# Fitting a nanobody to human Stonin-2

This site on human Stonin-2 (STON2) mixes basic side chains, greasy ones and exposed backbone across loops and short helical stretches. A binder has to cover the greasy parts while compensating polar groups for the water they lose.

The target sequence: EEEITVDVRDEFSGIVSKGDNQILQHHVLTRIHILSFLSGLAECRLGLNDILVKGNEIVLRQDIMPTTTTKWIKLHECRFHGCVDEDVFHNSRVILFNPLDACRFELMRFRTVFAEKTLPFTLRTATSVNGAEVEVQSWLRMSTGFSANRDPLTQVPCENVMIRYPVPSEWVKNFRRESVLGEKSLKAKVNRGASFGSTSVSGSEPVMRVTLGTAKYEHAFNSIVWRINRLPDKNSASGHPHCFFCHLELGSDREVPSRFANHVNVEFSMPTTSASKASVRSISVEDKTDVRKWVNYSAHYSYQVALGSIW

The starting nanobody: EVQLLESGGGEVQPGGSLRLSCAASGFTFSDHYISWYRQAPGKQREWVSIISEGGSTNYAESVKGRFTISRDNAKNTLYLQMSSLRAEDTAVYYCAREMDYPEWDYFDYWGQGTLVTVKP

The two are predicted to dock like this:
């Protein structure tokens, strides 16, 4: 059976402010991948919500794809697979191509901007260094419109949330490397609540507590990593914080490095949504009328929360 | 400092032609979409035309076929060639640097404008 699938993936990167996570700078890279099963030498046309084509679209009604936005966007720095006729794009902003059959490939990529009003959540982080003691606390709050009290049928989740706190390698020798207690053991030691005091545990292990998800040191990132499978969670009402706490006791003030990371890395994916509002408005396949056409959207976010001078 | 300086406006008879220019400075002109807007007395400012970094263009329906936007990146200059002018084209014409902000912050710098008057 003949079909074509268009995957639109937005990759958000940037830097946000310390407390309110205002976007200070950012970049969205949009990649479009094609997977097609078409007989013969199929000639395909893809129409995007490119502002340079607004009002000039000439497409058959059968080729119109469901509307995902009323917005029109600017495409910058477009790069194309060799199967795309770039002269047609430059002259008409139509992406004309003959796809590789049965092979998923990147048709094009371009730069655009974040088109939503807010990020799905904010991460406020406080750090302190007092002699040989280092504390890090974070409060994660769902933004308005993303809380657990919203209609789940219209709410797109943040999946595989990873918050990374860079930790100098000198401090790692106080961590247990390969705890066999597993994820639930870590959760069992983090009972609840955001209010933490300094505590010591047997064996000079650091105290790490979360109210949602798990936290552990991950050598692949040289960081303590707070992982949350899905937001919002059932307890993610708007304004309700999910908390991270970490307390390290070093052997002496001399073990505190003169430099320490001044940011926190946040990473997550959102299925079925777009960060840029890039949208496929039309797909046509020359001389064919019974092609199944699919468009999938997803967004991946990877950004830094600037902490300013910490140490 | 970003500057946009329009010129070339004036009085013209219906059916006539004018060429507007916009001299840009203080930024990398070749990296930006640039637009023309216009504002008739007592009316809201309206979009006229846009040109991409690579020279692709689009026009408002009211001017399509009559106006041509172009750019000379070596001279940092935007042009609007207007022909078949009508009385309703009377307005102050502005060039604007298009920024890639969220849509409510779509443009951040405007020129002072140049007046085009089409005599009835």
């Amino acid at each position: 059976e003949e079909e074509i699938t268009v995957d639109v993936r937005d990759e958000f990167s940037g830097i946000v402010s310390k407390g309110d996570n205002q976007i200070l700078q950012h970049h969205v890279l949009t990649r479009i991948h094609i997977l097609s099963f078409l007989s013969g030498l199929a000639e395909c046309r893809l129409g995007l919500n490119d502002i340079l084509v607004k009002g000039n679209e000439i497409v058959l009604r059968q080729d119109i794809m469901p509307t995902t936005t009323t917005k029109w966007i600017k495409l910058h720095e477009c790069r194309f697979h060799g199967c795309v006729d770039e002269d047609v794009f430059h002259n008409s902003r139509v992406i004309l191509f003959n796809p590789l059959d049965a092979c998923r490939f990147e048709l094009m990529r371009f730069r655009t901007v974040f088109a939503e009003k807010t990020l799905p959540f904010t991460l406020r982080t406080a750090t302190s260094v007092n002699g040989a003691e280092v504390e890090v606390q974070s409060w994660l709050r769902m933004s308005t419109g993303f809380s657990a009290n919203r209609d789940p049928l219209t709410q797109v989740p943040c999946e595989n949330v990873m918050i990374r706190y860079p930790v100098p390698s000198e401090w790692v020798k106080n961590f247990r490397r390969e705890s066999v207690l597993g994820e639930k053991s870590l959760k069992a030691k983090v009972n609840r609540g955001a209010s933490f005091g300094s505590t010591s545990v047997s064996g000079s292990e650091p105290v790490m507590r979360v109210t949602l998800g798990t936290a552990k040191y991950e050598h692949a990132f040289n960081s303590i990593v707070w992982r949350i499978n899905r937001l919002p969670d059932k307890n993610s009402a708007s304004g309700h914080p999910h908390c991270f706490f970490c307390h390290l006791e070093l052997g002496s003030d001399r073990e505190v490095p003169s430099r320490f990371a001044n940011h926190v890395n946040v990473e997550f994916s959102m299925p079925t949504t777009s960060a840029s509002k890039a949208s496929v408005r039309s797909i046509s396949v020359e001389d064919k009328t019974d092609v199944r056409k699919w468009v999938n959207y997803s967004a991946h976010y990877s950004y830094q929360v600037a902490l300013g001078s910490i140490w | 400092e970003v500057q946009l300086l329009e010129s070339g406006g004036g009085e013209v008879q219906p059916g006539g032609s004018l060429r507007l220019s916009c001299a840009a400075s203080g930024f990398t002109f070749s990296d930006h979409y640039i637009s023309w807007y216009r504002q008739a007395p007592g009316k809201q400012r309206e979009w006229v035309s846009i040109i991409s970094e690579g020279g692709s263009t689009n026009y408002a329906e009211s001017v399509k076929g009559r106006f041509t936007i172009s750019r000379d990146n070596a001279k940092n200059t935007l042009y609007l060639q207007m022909s078949s002018l009508r009385a309703e084209d009377t307005a102050v014409y502005y060039c604007a640097r298009e920024m890639d902000y969220p849509e409510w912050d779509y443009f951040d710098y405007w020129g002072q404008g140049t007046l085009v008057t089409v005599k009835p």

All structures here, and all verdicts on binding, are computed rather than measured. Numbering runs sequentially along each chain, not by an antibody scheme. Each mutant is built on the baseline, the best design so far.

## 1. S52Q

Binder S52, in the CDR2 loop, only grazes target L52 and R93. With S52Q in place, predicted engagement is far worse than the baseline's. No reliable binding pose emerges, so contacts cannot explain the loss, though glutamine may simply need too much room.

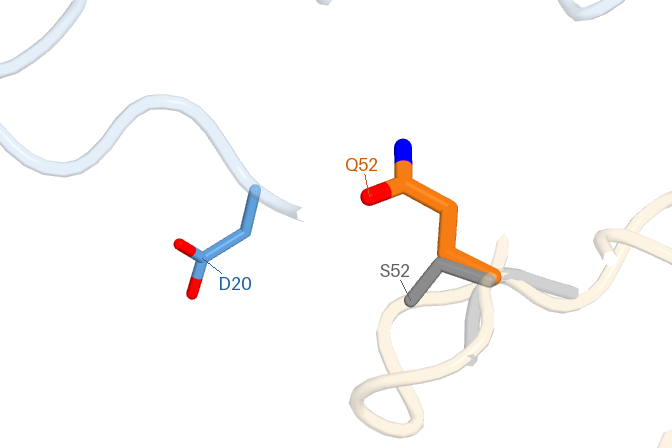
S52Q near target D20, with the old binder overlaid on the new pose, the old side chain gray, the new one orange and the target blue. In every panel, a dashed line is a polar contact in that particular model; the description keeps to bonds found in a majority of the models.

## 2. T57Y

Binder T57, also in CDR2, brushes target L52. The T57Y variant should bind slightly less tightly than the baseline. Tyrosine makes the same faint contact, while the binder's CDR3 loop picks up target F114 and K117. These gains leave the small decline unexplained.

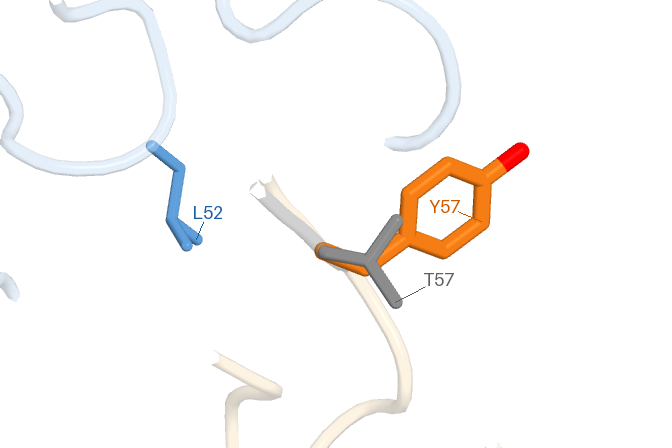
T57Y beside target L52.

## 3. S56E

In CDR2, S56 hydrogen-bonds to target R93 and the backbone of target H90. After the S56E swap, the modelled grip is about the same, and serine stays. Glutamate forms a salt bridge with R93 but gives up the H90 bond, so gain and loss may cancel.

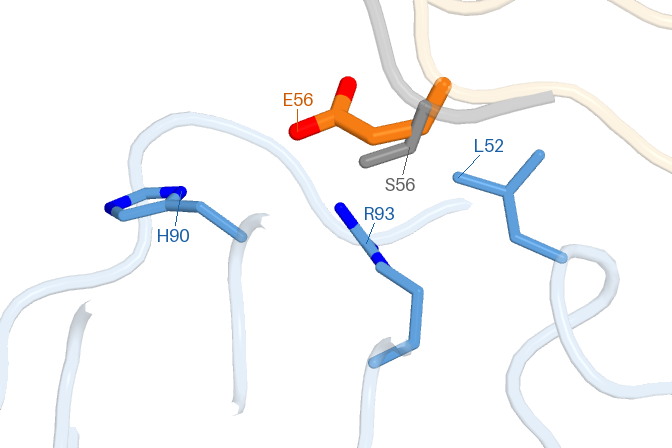
S56E with target L52, H90 and R93.

## 4. S56D

The same serine, bonded to target H90 and R93, now becomes aspartate. The predicted effect of S56D is to strengthen binding, and this mutant becomes the baseline.

Aspartate forms a salt bridge with R93 while also resting against H90 and hydrogen-bonding to it. Being one carbon shorter than glutamate probably lets it serve both partners.

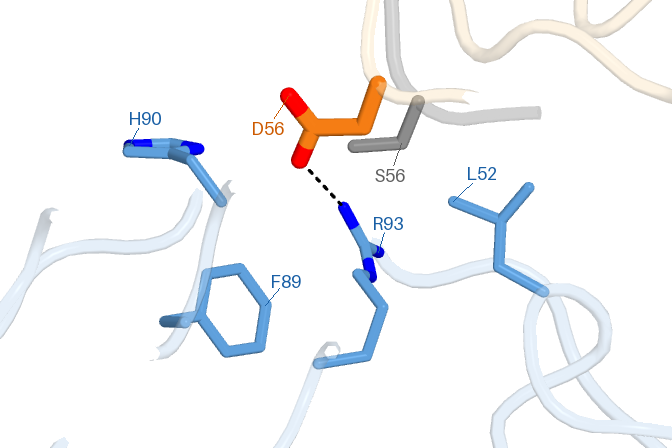
S56D with target L52, F89, H90 and R93.

## 5. N58T

In this baseline, N58 of CDR2 hydrogen-bonds to the backbone of target L52. Swap in N58T and the nanobody is expected to bind much as before, so asparagine stays. Threonine keeps that bond and nestles against target L52 and N56, suggesting that another compact, neutral, polar residue can do the job.

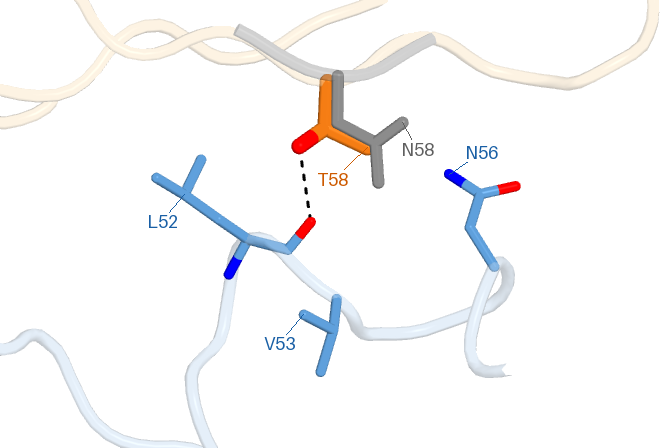
N58T with target L52, V53 and N56.

## 6. N58D

Binder N58, with its bond to the target L52 backbone, next becomes aspartate. With N58D in place, the target is predicted to be engaged far worse than by the baseline, and the nanobody cannot be placed with confidence. Aspartate has asparagine's shape, but its side chain is charged and cannot donate a hydrogen bond, which would plausibly sit badly near backbone carbonyls.

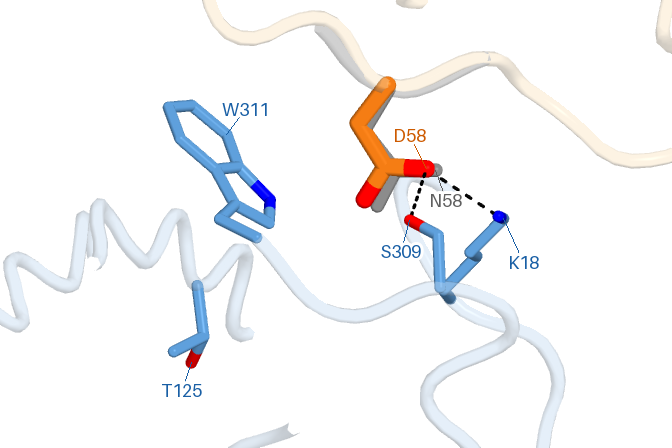
N58D with target K18, T125, S309 and W311, the old binder overlaid on the new pose.

## 7. E98S

Over in CDR3, E98 makes a backbone hydrogen bond with target K74. The E98S variant should hold the target less tightly than the baseline. Serine hardly reaches K74, and removing a negative charge beside that lysine is a likely cost.

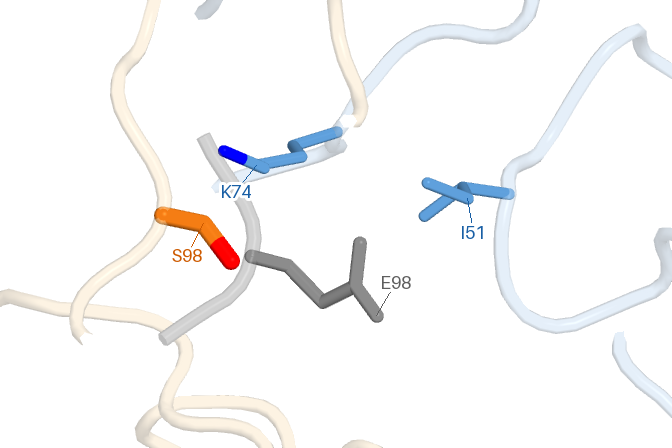
E98S with target I51 and K74.

## 8. E98D

E98D shortens the same binder residue, bonded to target K74, while keeping its charge. The computed grip tightens slightly, and the swap joins S56D in the baseline. Aspartate lies against K74 and forms a salt bridge, so the shorter acid may place its charge a little better.

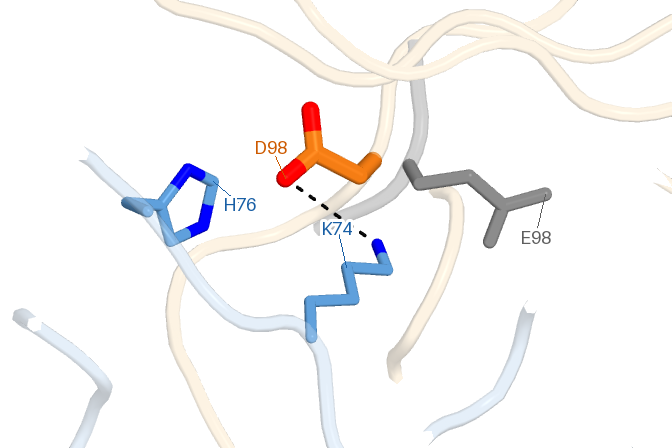
E98D with target K74 and H76, the old binder overlaid on the new pose.

## 9. M99G

Next door in CDR3, M99 has only a glancing contact with target K74. M99G is predicted to leave binding about as it is, and is not carried forward. Glycine skims K74 just as lightly, which suggests that the methionine side chain contributes little.

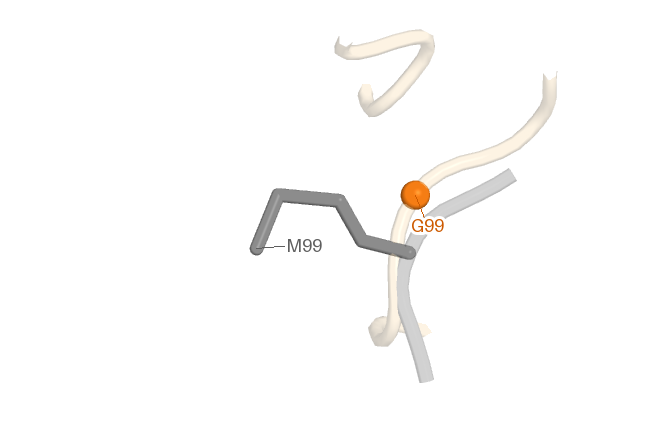
M99G, with no target residue close enough to draw.

## 10. N58Y

Binder N58 now hydrogen-bonds to target N56 and the backbone of target I51, L52 and K54, and also leans on L52. Swap in N58Y and the nanobody ends up a far weaker binder in the prediction. There is no trustworthy pose, but a bulky ring probably cannot fit where the small amide makes those bonds.

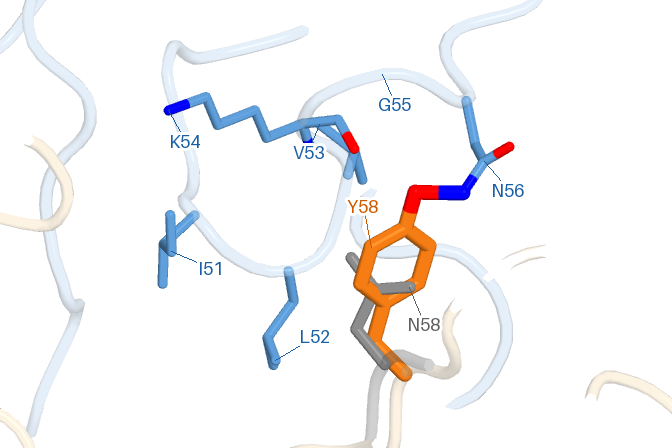
N58Y with target residues I51 through N56.

## 11. M99S

Binder M99, still just brushing target K74, becomes serine. With M99S in place, modelled engagement is better than the baseline's, and the swap is kept.

The backbone of S99 hydrogen-bonds to K74. Since glycine brings no gain, shedding bulk seems insufficient. Serine may favor a suitable loop shape that the more flexible glycine does not hold.

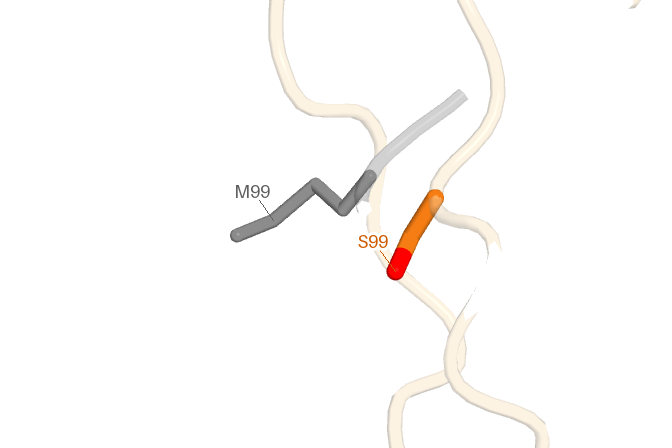
M99S, with no target residue close enough to draw.

## 12. N58Y alongside S99

On the updated baseline, binder N58 touches target L52 and bonds to target N56 and the backbone of I51 and K54. The N58Y variant should bind far less tightly here too. Again no dependable pose appears, consistent with a local misfit that the CDR3 swap does not relieve.

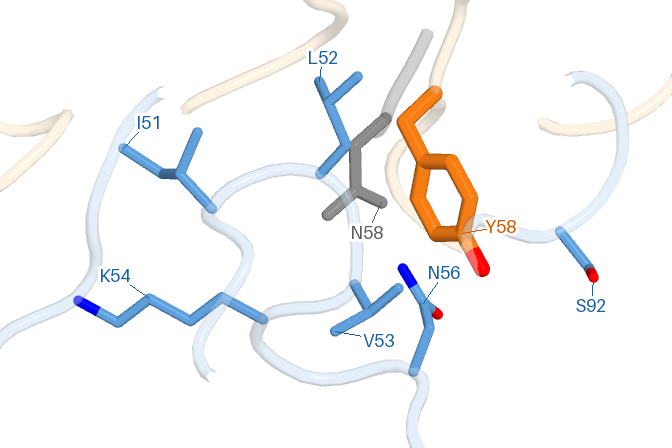
N58Y with target I51, L52, V53, K54, N56 and S92.

## 13. D56I

Binder D56 holds target H90 by a hydrogen bond and target R93 by a salt bridge. Altered by D56I, the nanobody has a far looser predicted grip. Isoleucine rests against target L52 and R93 but makes neither polar link, and binder E53 loses its bond to target H76. Greasy contact appears to be a poor substitute.

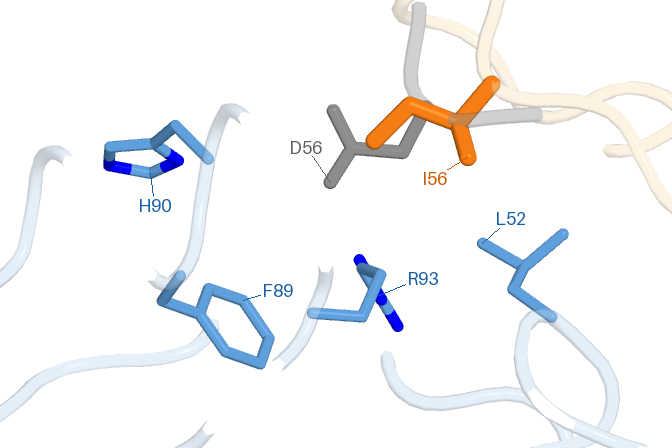
D56I with target L52, F89, H90 and R93.

## 14. D56W

The same aspartate, paired with target H90 and R93, becomes tryptophan. What D56W does to computed binding is weaken it greatly. The new residue spreads over target L52, N91, S92 and R93 and even bonds to the H90 backbone. The salt bridge is gone, however, and the added bulk may disturb the fit, since binder Y33 loses packing against target I51 and L75.

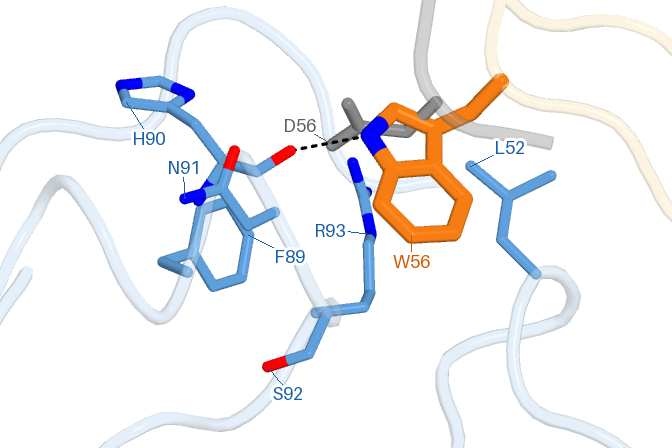
D56W with target L52 and F89 through R93.

## What this target wants

The best design of the series carries S56D/E98D/M99S. It is predicted to bind far better than the start, with moderate confidence in the modelled interface.

Its sequence: EVQLLESGGGEVQPGGSLRLSCAASGFTFSDHYISWYRQAPGKQREWVSIISEGGDTNYAESVKGRFTISRDNAKNTLYLQMSSLRAEDTAVYYCARDSDYPEWDYFDYWGQGTLVTVKP

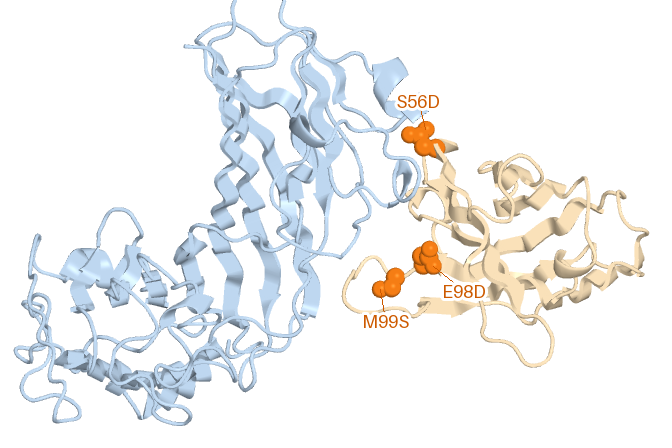
The final complex, with the target pale blue, the binder pale orange and the S56D/E98D/M99S side chains as orange spheres.

In this model, binder Y33 in CDR1 lies across target I51, L52 and K74 through H76. Binder E53 and D100 hydrogen-bond to target H76, and framework K64 bonds to target N56. Further along CDR3, Y101 and P102 add packing, and E103 pairs with target K277. None of these positions is varied, so their preferences remain untested.

In CDR2, the predictions favor a short acid at binder position 56, reaching target H90 and R93, and a compact, neutral, polar residue at 58, either asparagine or threonine, facing target backbone. In CDR3, they favor serine at 99 and an acid at 98, both beside target K74. Aspartate has a slight edge at 98, although the final model shows it touching K74 without the salt bridge.

They argue against isoleucine or tryptophan at 56, aspartate or tyrosine at 58, glutamine at 52, serine at 98 and, mildly, tyrosine at 57. Overall, the predictions favor small polar side chains at these positions, with negative charge placed where a basic partner can meet it.